Mutating an antibody Fv against a fibronectin type III domain protein

An arginine in one of the target's loops sits where the antibody's heavy and light chains meet, and both reach for it. The target is a fibronectin type III domain-containing protein from Candidatus Kentron sp. LFY, and the binder is an Fv, numbered sequentially along each chain. Nothing here is measured: the structures are predicted, and each mutation's effect is inferred from how the modelled interface is rated.

Target sequence: MPGPPWKYPVEPSLTAPRQGEGWITLDWKEPGDGGKVAAYKVQRREGDSENWVDVGTAIGTEITLSGQPGGKRLEFRAVAINKAGEGEPSNGVLAVL

Starting design: VH: QVQLQQPGAELVKPGASVKLSCKASGYTFTKDYMHWVKQRPGHGLEWIGEIDPRFGQTNYNEKIQKKATLTADKSSSTAFMQLSSLTSEDSAVYYCARAPGLGVMDVWGAGTTVTVSS VL: DILLTQSPAILSVSPGERVSFSCRASQSIDDDLHWYQQRTNGSPRLLIKYATKLESGIPSRFSGSGSGTDFTLSINSVESEDIANYYCQQGKSLTLTFGSGTKLEIK

Here is the predicted structure of the unmutated complex.
């Protein structure tokens, strides 16, 4: 019997295929291992903050975020959520919107 | 104590390549971006790029000709910068620096002096 | 790229004097401006982050002010150990840039 559901990272596949003033589209791939993914939490940090803020939730592997801070260095990541909780985050994507 | 250890000097011939190391200790290597900065003699500081050591994702200074390739080895907590097709303009001190946030470099290595001469 | 202009190139002062270093950005960078000290034959050392926040372990005689495009680093009573080059750096854009530096000399 396998152990409890694993918390697996989103593959290092996060990209930003499109962006504009105050908005960004992020795209990633499902984790290769682990249980079914219930959702993805999308997080952002900025500036001196080591704190990641939740900025969206996706059921699929793509999201367009609006209302994002413009003209500053941002980093985005995705976290897969399953019954066991949150997995390790994806790679970061650096952007200025 | 957070430390970034760099070799002191590298002597290389024009046209060759060199791989500079930056060994990190005293913190979790994969949590913070590593930056690289160039300083030619008598000149200021020029940002080369940054790497996320966890997955090797990089962001380079796109306003200068790309000479550098950044990599990281998690098992040895070491960041690397390879400089290729070296010319005399690449003779400089090269620093690595840790950034715990986005774009603020709080701990610096002592730098490696690269001398390109025939 | 965001250009940072530091002036003057050289500051020459007597021990105990107050000194100020100027850094001007080509466009607004809010408070995303950081100051470094580099002594002769040394590596850069972070002094001030986000325009005004003194880094841990840096003497309280150092302070920073400004926002937007005009920034100032100040030493309220210069000591001989403060002989160095001082650089500003912006962290707002994807490509980070440094100012050209100001050299502090003691008369």
């Amino acid at each position: 019997m396998p152990g409890p559901p694993w918390k697996y990272p989103v593959e290092p596949s996060l990209t930003a295929p499109r962006q504009g003033e105050g908005w960004i589209t992020l795209d990633w791939k499902e984790p290769g291992d682990g249980g079914k993914v219930a959702a993805y939490k999308v997080q952002r940090r900025e500036g001196d903050s080591e704190n990641w803020v939740d900025v969206g939730t996706a059921i699929g592997t793509e999201i367009t975020l609006s209302g994002q801070p413009g003209g500053k260095r941002l980093e985005f990541r995705a976290v897969a959520i399953n019954k066991a909780g949150e997995g390790e985050p994806s790679n970061g994507v650096l952007a200025v919107l | 104590q957070v430390q970034l250890q760099q070799p002191g000097a590298e002597l290389v011939k024009p046209g060759a390549s060199v791989k500079l190391s930056c060994k990190a200790s005293g913190y979790t290597f994969t949590k913070d971006y590593m930056h690289w900065v160039k300083q030619r003699p008598g000149h200021g500081l020029e940002w080369i790029g940054e790497i996320d050591p966890r997955f090797g994702q990089t962001n380079y200074n796109e306003k200068i000709q790309k000479k550098a390739t950044l990599t990281a080895d998690k098992s040895s907590s070491t960041a690397f910068m390879q400089l290729s097709s070296l010319t005399s303009e690449d003779s400089a001190v090269y620093y690595c620096a840790r950034a715990p946030g986005l774009g603020v470099m709080d701990v610096w290595g002592a730098g490696t002096t690269v001398t390109v001469s025939s | 790229d965001i250009l940072l202009t530091q002036s003057p190139a050289i500051l020459s002062v007597s021990p105990g004097e107050r000194v100020s270093f100027s850094c001007r950005a080509s466009q607004s960078i809010d408070d995303d401006l950081h100051w470094y000290q580099q002594r002769t034959n040394g590596s850069p050392r972070l002094l001030i982050k986000y325009a005004t926040k003194l880094e841990s372990g840096i003497p309280s005689r150092f302070s920073g002010s400004g926002s937007g495009t005009d920034f100032t680093l100040s030493i309220n009573s210069v000591e001989s150990e403060d002989i160095a080059n001082y650089y500003c750096q912006q962290g707002k854009s994807l490509t980070l840039t440094f100012g050209s530096g100001t050299k502090l000399e003691i008369k």

That arginine, target Arg73, forms a salt bridge with heavy Glu50 and hydrogen bonds with the backbone of CDR-L3. Beside it, heavy Leu102 of CDR-H3 lies across target Arg45, Glu46 and Arg73 through Glu75. Heavy Tyr33 meets target Glu75 and Leu94, while CDR-H2 covers target Pro12 and Pro89 through Asn91. Each trial is made on, and compared with, the best design so far, called the template.

Trial 1 makes light Lys92→Val in CDR-L3, and the design ranks higher. The lysine lies against target Gly71 and Lys72 and hydrogen bonds to the backbone of Gly71 and Arg73, whereas valine only rests on Lys72. Lost contacts hardly explain a gain, but a compact, neutral side chain may sit more easily beside the target's positive Lys72 and Arg73. Light Val92 enters the template.

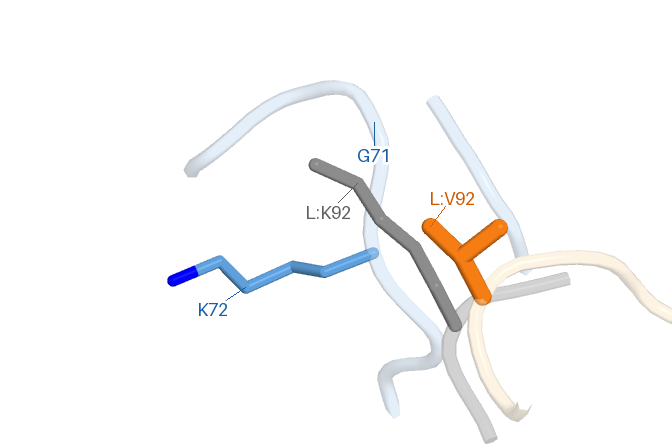
Light Lys92→Val, with the old side chain gray, the new one orange, and target Gly71 and Lys72 blue. Dashes in these pictures mark polar contacts in a single prediction; the text goes by what most predictions agree on, which may be fewer bonds.

Trial 2, light Val92→Tyr, is predicted to bind far worse. Valine's contact with target Lys72 gives way to a complex too uncertain to read. Tyrosine is also neutral, so removing the charge is evidently not enough, and the ring may be too bulky here. Valine stays.

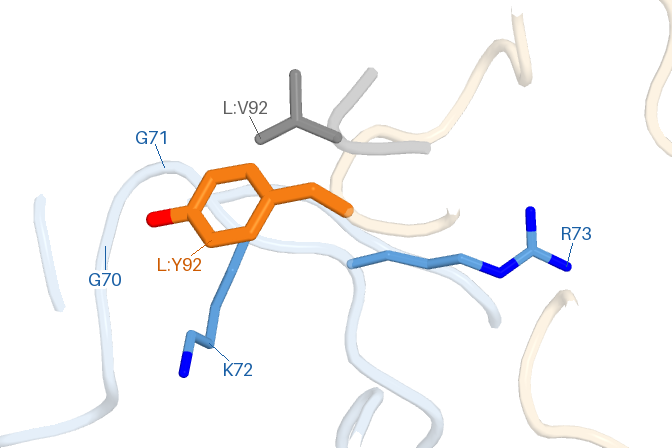
Light Val92→Tyr beside target Gly70, Gly71, Lys72 and Arg73.

In trial 3, heavy Tyr33→Asn in CDR-H1 sharply lowers predicted affinity. The tyrosine hydrogen bonds to target Glu75 and lies against both Glu75 and target Leu94. The variant has no dependable placement, but asparagine presumably lacks the reach and the flat surface to do both jobs.

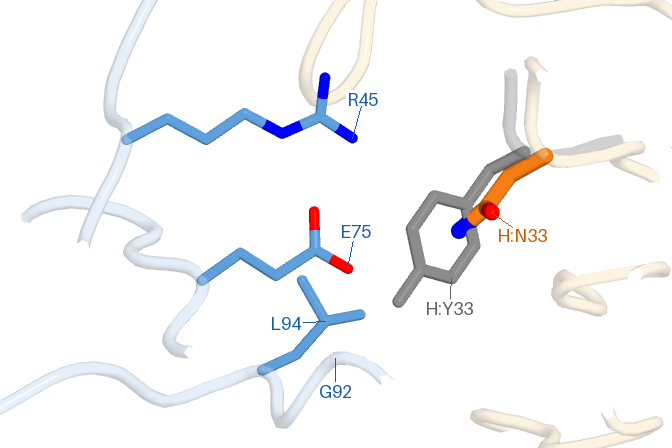
Heavy Tyr33→Asn with target Arg45, Glu75, Gly92 and Leu94.

Trial 4 combines heavy Arg54→Asn/light Val92→Tyr and ranks far lower. In the template, heavy Arg54 of CDR-H2 hydrogen bonds to the backbone of target Pro89 and Ser90, and light Val92 touches target Lys72. The new contacts cannot be assigned reliably. Since the tyrosine is very costly by itself, this says little about the asparagine.

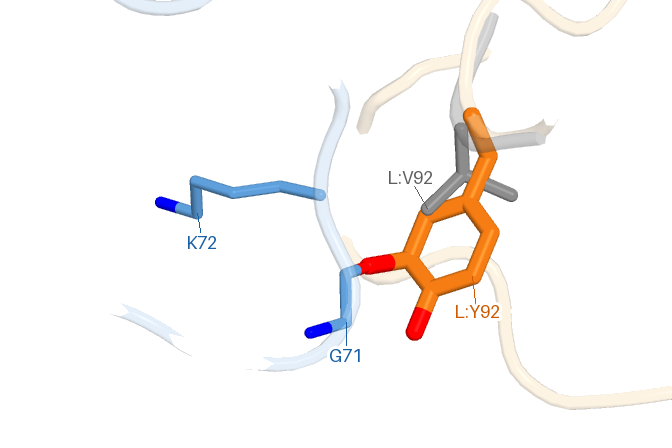
Light Val92→Tyr near target Gly71 and Lys72.

Heavy Gly101→Arg in CDR-H3, trial 5, is predicted to be strongly deleterious. The glycine only grazes target Gly47, while the arginine reaches target Glu50 and forms a salt bridge. Next door, however, heavy Leu102 loses its main-chain hydrogen bond with target Gly47. Glycine probably permits a loop shape that is worth more than the added ion pair.

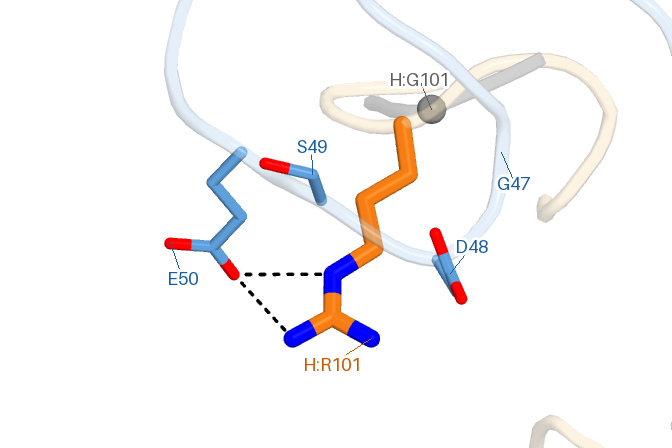
Heavy Gly101→Arg beside target Gly47, Asp48, Ser49 and Glu50.

Trial 6 tests heavy Arg54→Tyr, and predicted affinity is much lower. No trustworthy binding mode emerges. Arginine's flexible arm carries several hydrogen bond donors, well suited to the backbone of target Pro89 and Ser90, and a rigid ring with one hydroxyl is probably a poor substitute.

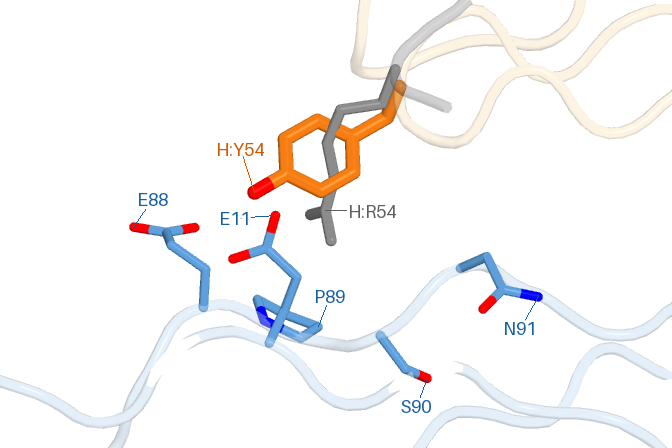
Heavy Arg54→Tyr, laid onto the earlier design's pose, near target Pro89, Ser90 and Asn91.

With light Leu94→Thr/Leu96→Trp in CDR-L3, trial 7 ranks far lower. Light Leu94 covers target Leu94, Ala95 and Val96 and bonds to target Arg73 through its backbone, but threonine retains only the Val96 contact. Tryptophan leans on target Arg73 as light Leu96 does. Nearby, light Val92 leaves target Lys72 and light Ser93 loses its backbone bond to Arg73. The loop seems to loosen, though neither mutation can be blamed alone.

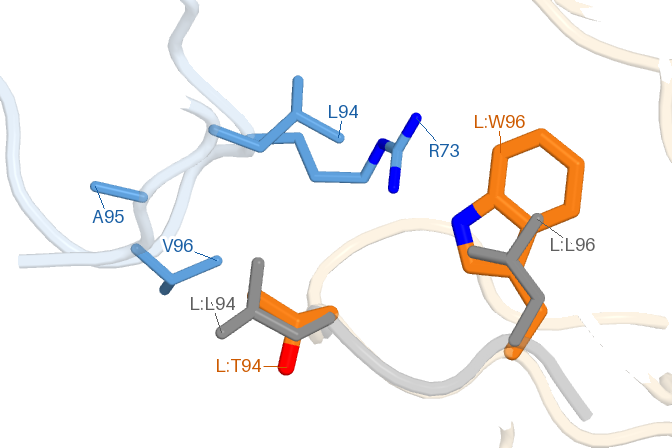
Light Leu94→Thr/Leu96→Trp with target Arg73, Leu94, Ala95 and Val96.

Trial 8, light Gly91→Tyr, is predicted to diminish binding greatly. This CDR-L3 glycine just brushes target Arg73, and the variant cannot be positioned with any certainty. A large side chain here may disturb the stretch of backbone that holds the arginine.

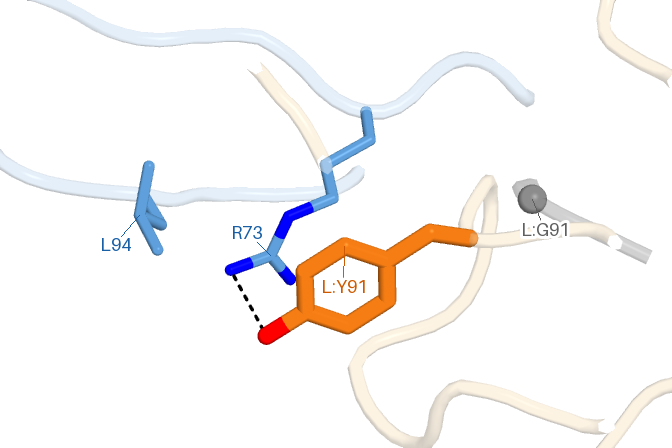
Light Gly91→Tyr near target Arg73 and Leu94.

Trial 9 pairs heavy Tyr33→Asp/light Tyr50→His and is predicted to bind much worse. It replaces the heavy-chain ring that meets target Glu75 and Leu94 and the CDR-L2 ring resting on target Gly47, leaving the docking unresolved. Aspartate could repel Glu75, and it is as short as the asparagine of trial 3, but the histidine's share is unknown.

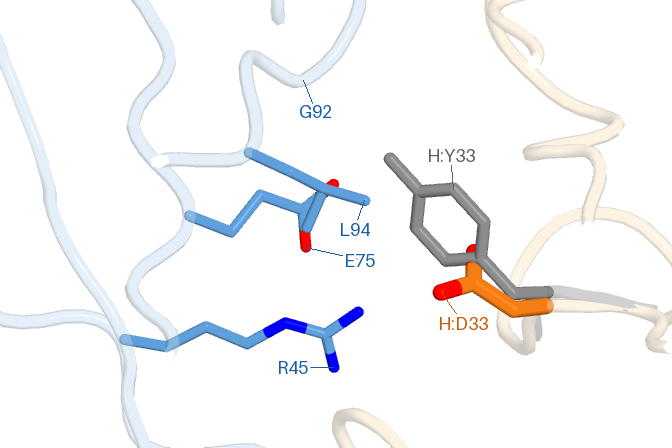
Heavy Tyr33→Asp, laid onto the earlier design's pose, with target Arg45, Glu75 and Leu94.

In trial 10, heavy Phe55→Ile in CDR-H2 ranks far below the template. Phenylalanine lies along target Ser90 and Asn91, while isoleucine yields no reliable complex. Both are hydrophobic, so the shape and reach of the flat ring are probably what suit this loop.

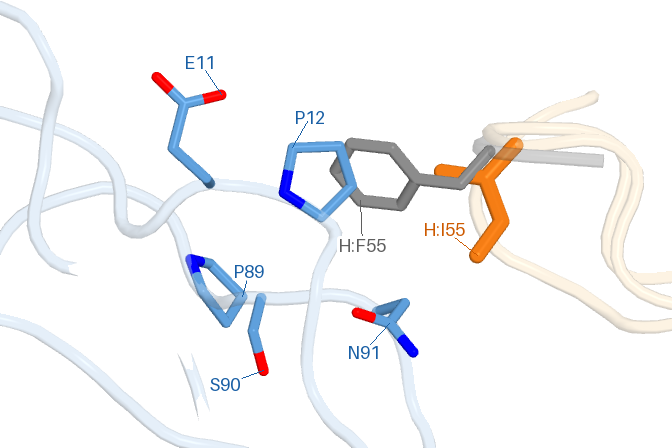
Heavy Phe55→Ile beside target Pro12, Pro89, Ser90 and Asn91.

Trial 11 makes heavy Leu102→Ile/Val104→Thr in CDR-H3 and is predicted to boost binding. Isoleucine keeps leucine's contacts, including the main-chain bond with target Gly47. It also presses against target Gly47 and Leu94 and bonds to target Arg73 through its backbone. Where valine has no consistent partner, threonine settles against target Asp48, hydrogen bonding through both backbone and side chain, as suits a hydroxyl facing a carboxylate. Heavy Gln57 loses touch with target Asn91. The credit cannot be divided, and both mutations join the template.

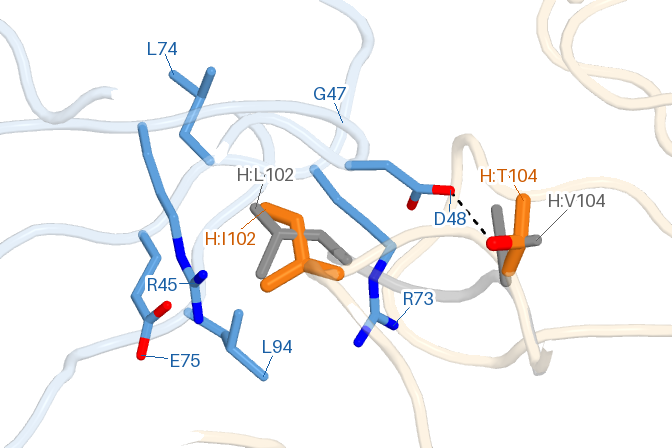
Heavy Leu102→Ile/Val104→Thr with target Gly47, Asp48, Arg73, Glu75 and Leu94.

For heavy Arg54→Met/light Leu96→Thr, trial 12, predicted affinity is far lower. The modelled arrangement is too doubtful to give new contacts. Methionine cannot donate arginine's hydrogen bonds to target Pro89 and Ser90, and threonine offers target Arg73 less nonpolar surface than leucine, so either could be responsible.

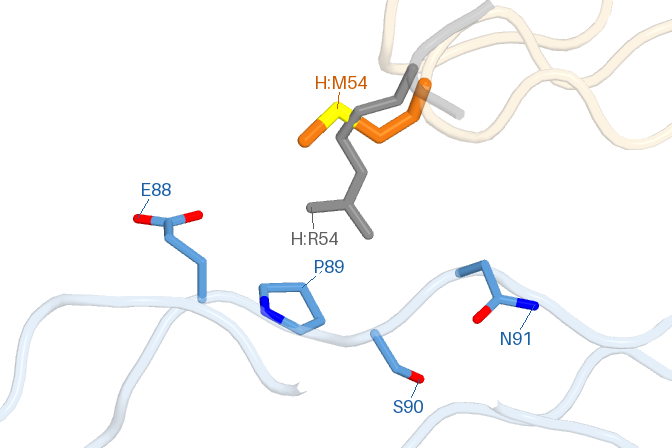
Heavy Arg54→Met, laid onto the earlier design's pose, near target Glu88, Pro89, Ser90 and Asn91.

Trial 13, heavy Thr104→Gly, ranks much lower. Threonine's hold on target Asp48 disappears, and glycine finds no steady partner. Heavy Gly103 gains a main-chain bond with target Gly47, but heavy Ile102, light Ser93 and light Leu94 all lose their backbone bonds to target Arg73. Threonine therefore seems to help seat both chains, although a comparison with glycine does not show how much it adds over valine.

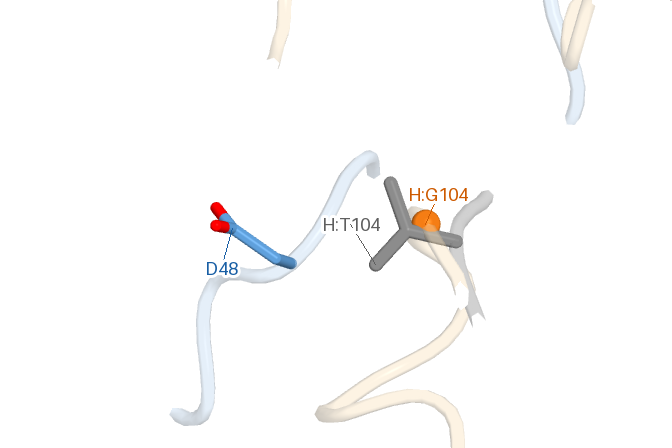
Heavy Thr104→Gly beside target Asp48.

Trial 14 repeats light Gly91→Tyr on the current template and is predicted to be highly deleterious. Here the contacts are readable. Unlike glycine, tyrosine lies against target Arg73 and makes a backbone hydrogen bond to it, and heavy Gln57 regains target Asn91. Yet light Val92, Ser93 and Leu94 all give up their backbone bonds with Arg73, supporting the idea that bulk here disrupts the loop's grip.

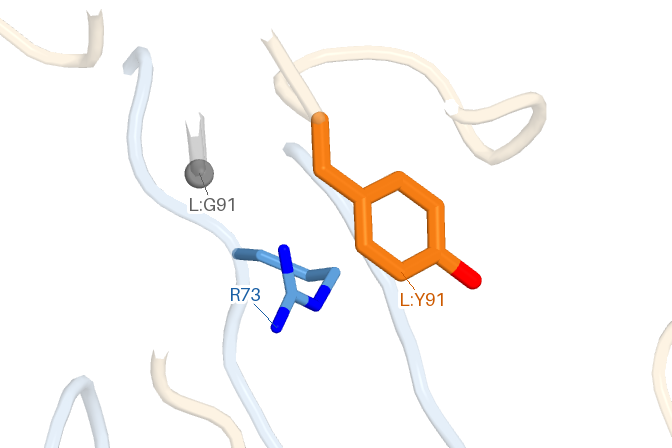
Light Gly91→Tyr with target Arg73.

Heavy Asn59→Phe/Ile102→Phe, trial 15, is predicted to bind far worse. In CDR-H2, Asn59 scarcely reaches target Arg73 and Leu94, and its replacement rests on the latter. Heavy Phe102 keeps most of isoleucine's contacts but loses target Glu46 and the backbone bond to Arg73. Light Tyr50 comes off target Gly47, while heavy Gln57 picks up target Asn91. A ring at 102 may fit poorly, but the two mutations are not separated.

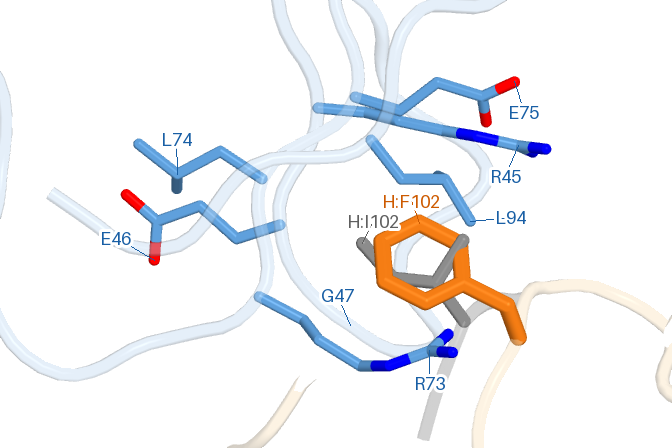
Heavy Ile102→Phe among target Arg45, Glu46, Gly47, Arg73, Glu75 and Leu94.

In trial 16, heavy Asp32→His in CDR-H1 gives higher predicted affinity. The aspartate sits close to target Glu50, acid against acid, whereas histidine only skims that residue. Heavy Gly103 also gains a backbone hydrogen bond to target Asp48. With so little direct contact, the benefit probably comes from relieving repulsion near this acidic loop. Heavy His32 is carried into the template.

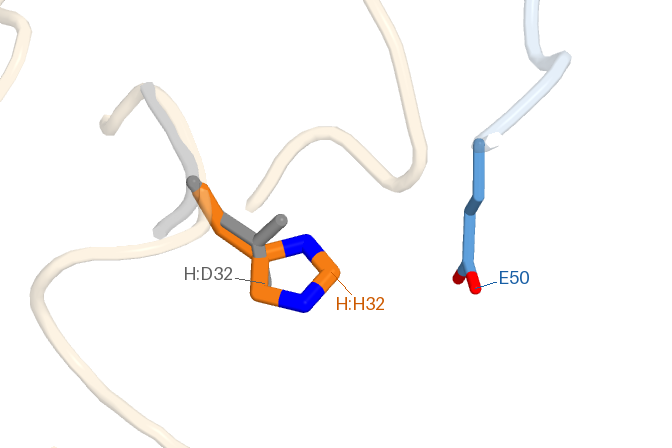
Heavy Asp32→His near target Glu50.

Trial 17 introduces light Val92→Tyr/Leu94→Ile and ranks far lower. Isoleucine preserves leucine's contacts with target Arg73 and Leu94 through Val96. Tyrosine lies against target Gly71 and bonds to its backbone, but loses valine's main-chain bond with Arg73. The heavy chain shifts too: Phe55 trades target Pro12 for Glu11, Ile102 leaves target Arg45, and Asp52 is no longer close to target Glu75. Trial 2 makes the tyrosine the likelier cause, without clearing the isoleucine.

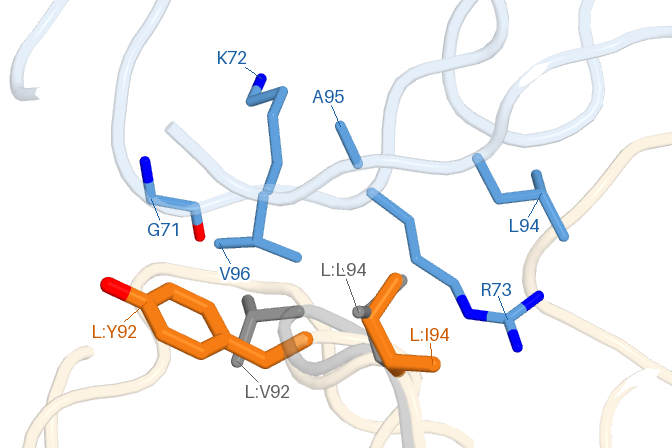
Light Val92→Tyr/Leu94→Ile with target Gly71 through Arg73 and Leu94 through Val96.

Trial 18, heavy Ile102→His, is predicted to diminish binding severely. Histidine keeps isoleucine's contacts except target Glu46, and even adds a hydrogen bond to target Arg73. Heavy Gly103 and Thr104, however, lose their backbone bonds to target Asp48, while heavy Gly101 gains one. A polar ring apparently seats CDR-H3 less well than a branched aliphatic side chain does.

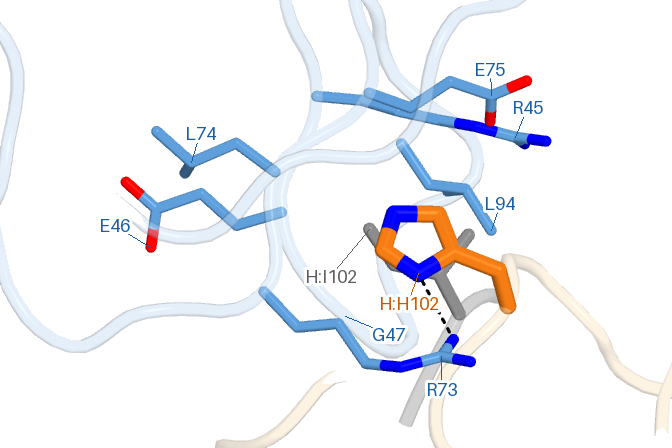
Heavy Ile102→His among target Arg45, Glu46, Gly47, Arg73, Glu75 and Leu94.

The best design overall is that of trial 16, carrying heavy Asp32→His/Leu102→Ile/Val104→Thr and light Lys92→Val. It ranks far higher than the start, and its interface is predicted with confidence.

Final design: VH: QVQLQQPGAELVKPGASVKLSCKASGYTFTKHYMHWVKQRPGHGLEWIGEIDPRFGQTNYNEKIQKKATLTADKSSSTAFMQLSSLTSEDSAVYYCARAPGIGTMDVWGAGTTVTVSS VL: DILLTQSPAILSVSPGERVSFSCRASQSIDDDLHWYQQRTNGSPRLLIKYATKLESGIPSRFSGSGSGTDFTLSINSVESEDIANYYCQQGVSLTLTFGSGTKLEIK

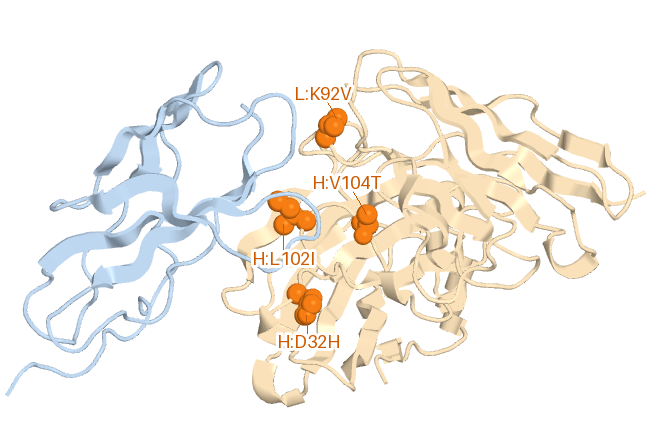
The whole final complex, with the target pale blue, the binder pale orange and the side chains that differ from the start as orange spheres.

The predictions favor a binder that surrounds target Arg73, with a salt bridge from heavy Glu50, nonpolar contact from light Leu96, and backbone hydrogen bonds from light residues 92 to 94 and heavy Ile102. That arrangement goes with glycine at light 91, a compact neutral residue at light 92, and leucine at light 94 to cover target Leu94 through Val96. In CDR-H3 they favor glycine at 101, a branched aliphatic side chain at 102, and threonine at 104 facing target Asp48. In the final model that aspartate also meets heavy Pro100, heavy Gly103 and light Tyr50, and forms a salt bridge with light Lys49 of the framework.

Elsewhere on the heavy chain, the preferred residues are tyrosine at 33 for target Glu75 and Leu94, arginine at 54 for the backbone of target Pro89 and Ser90, and phenylalanine at 55 for target Pro12 and Asn91. The predictions argue against an acid at heavy 32 near target Glu50, lysine at light 92, and rings at light 91, light 92 or heavy 102. They also disfavor a new side-chain contact, even a salt bridge, that comes at the cost of the backbone hydrogen bonds holding CDR-H3 and CDR-L3 to the target.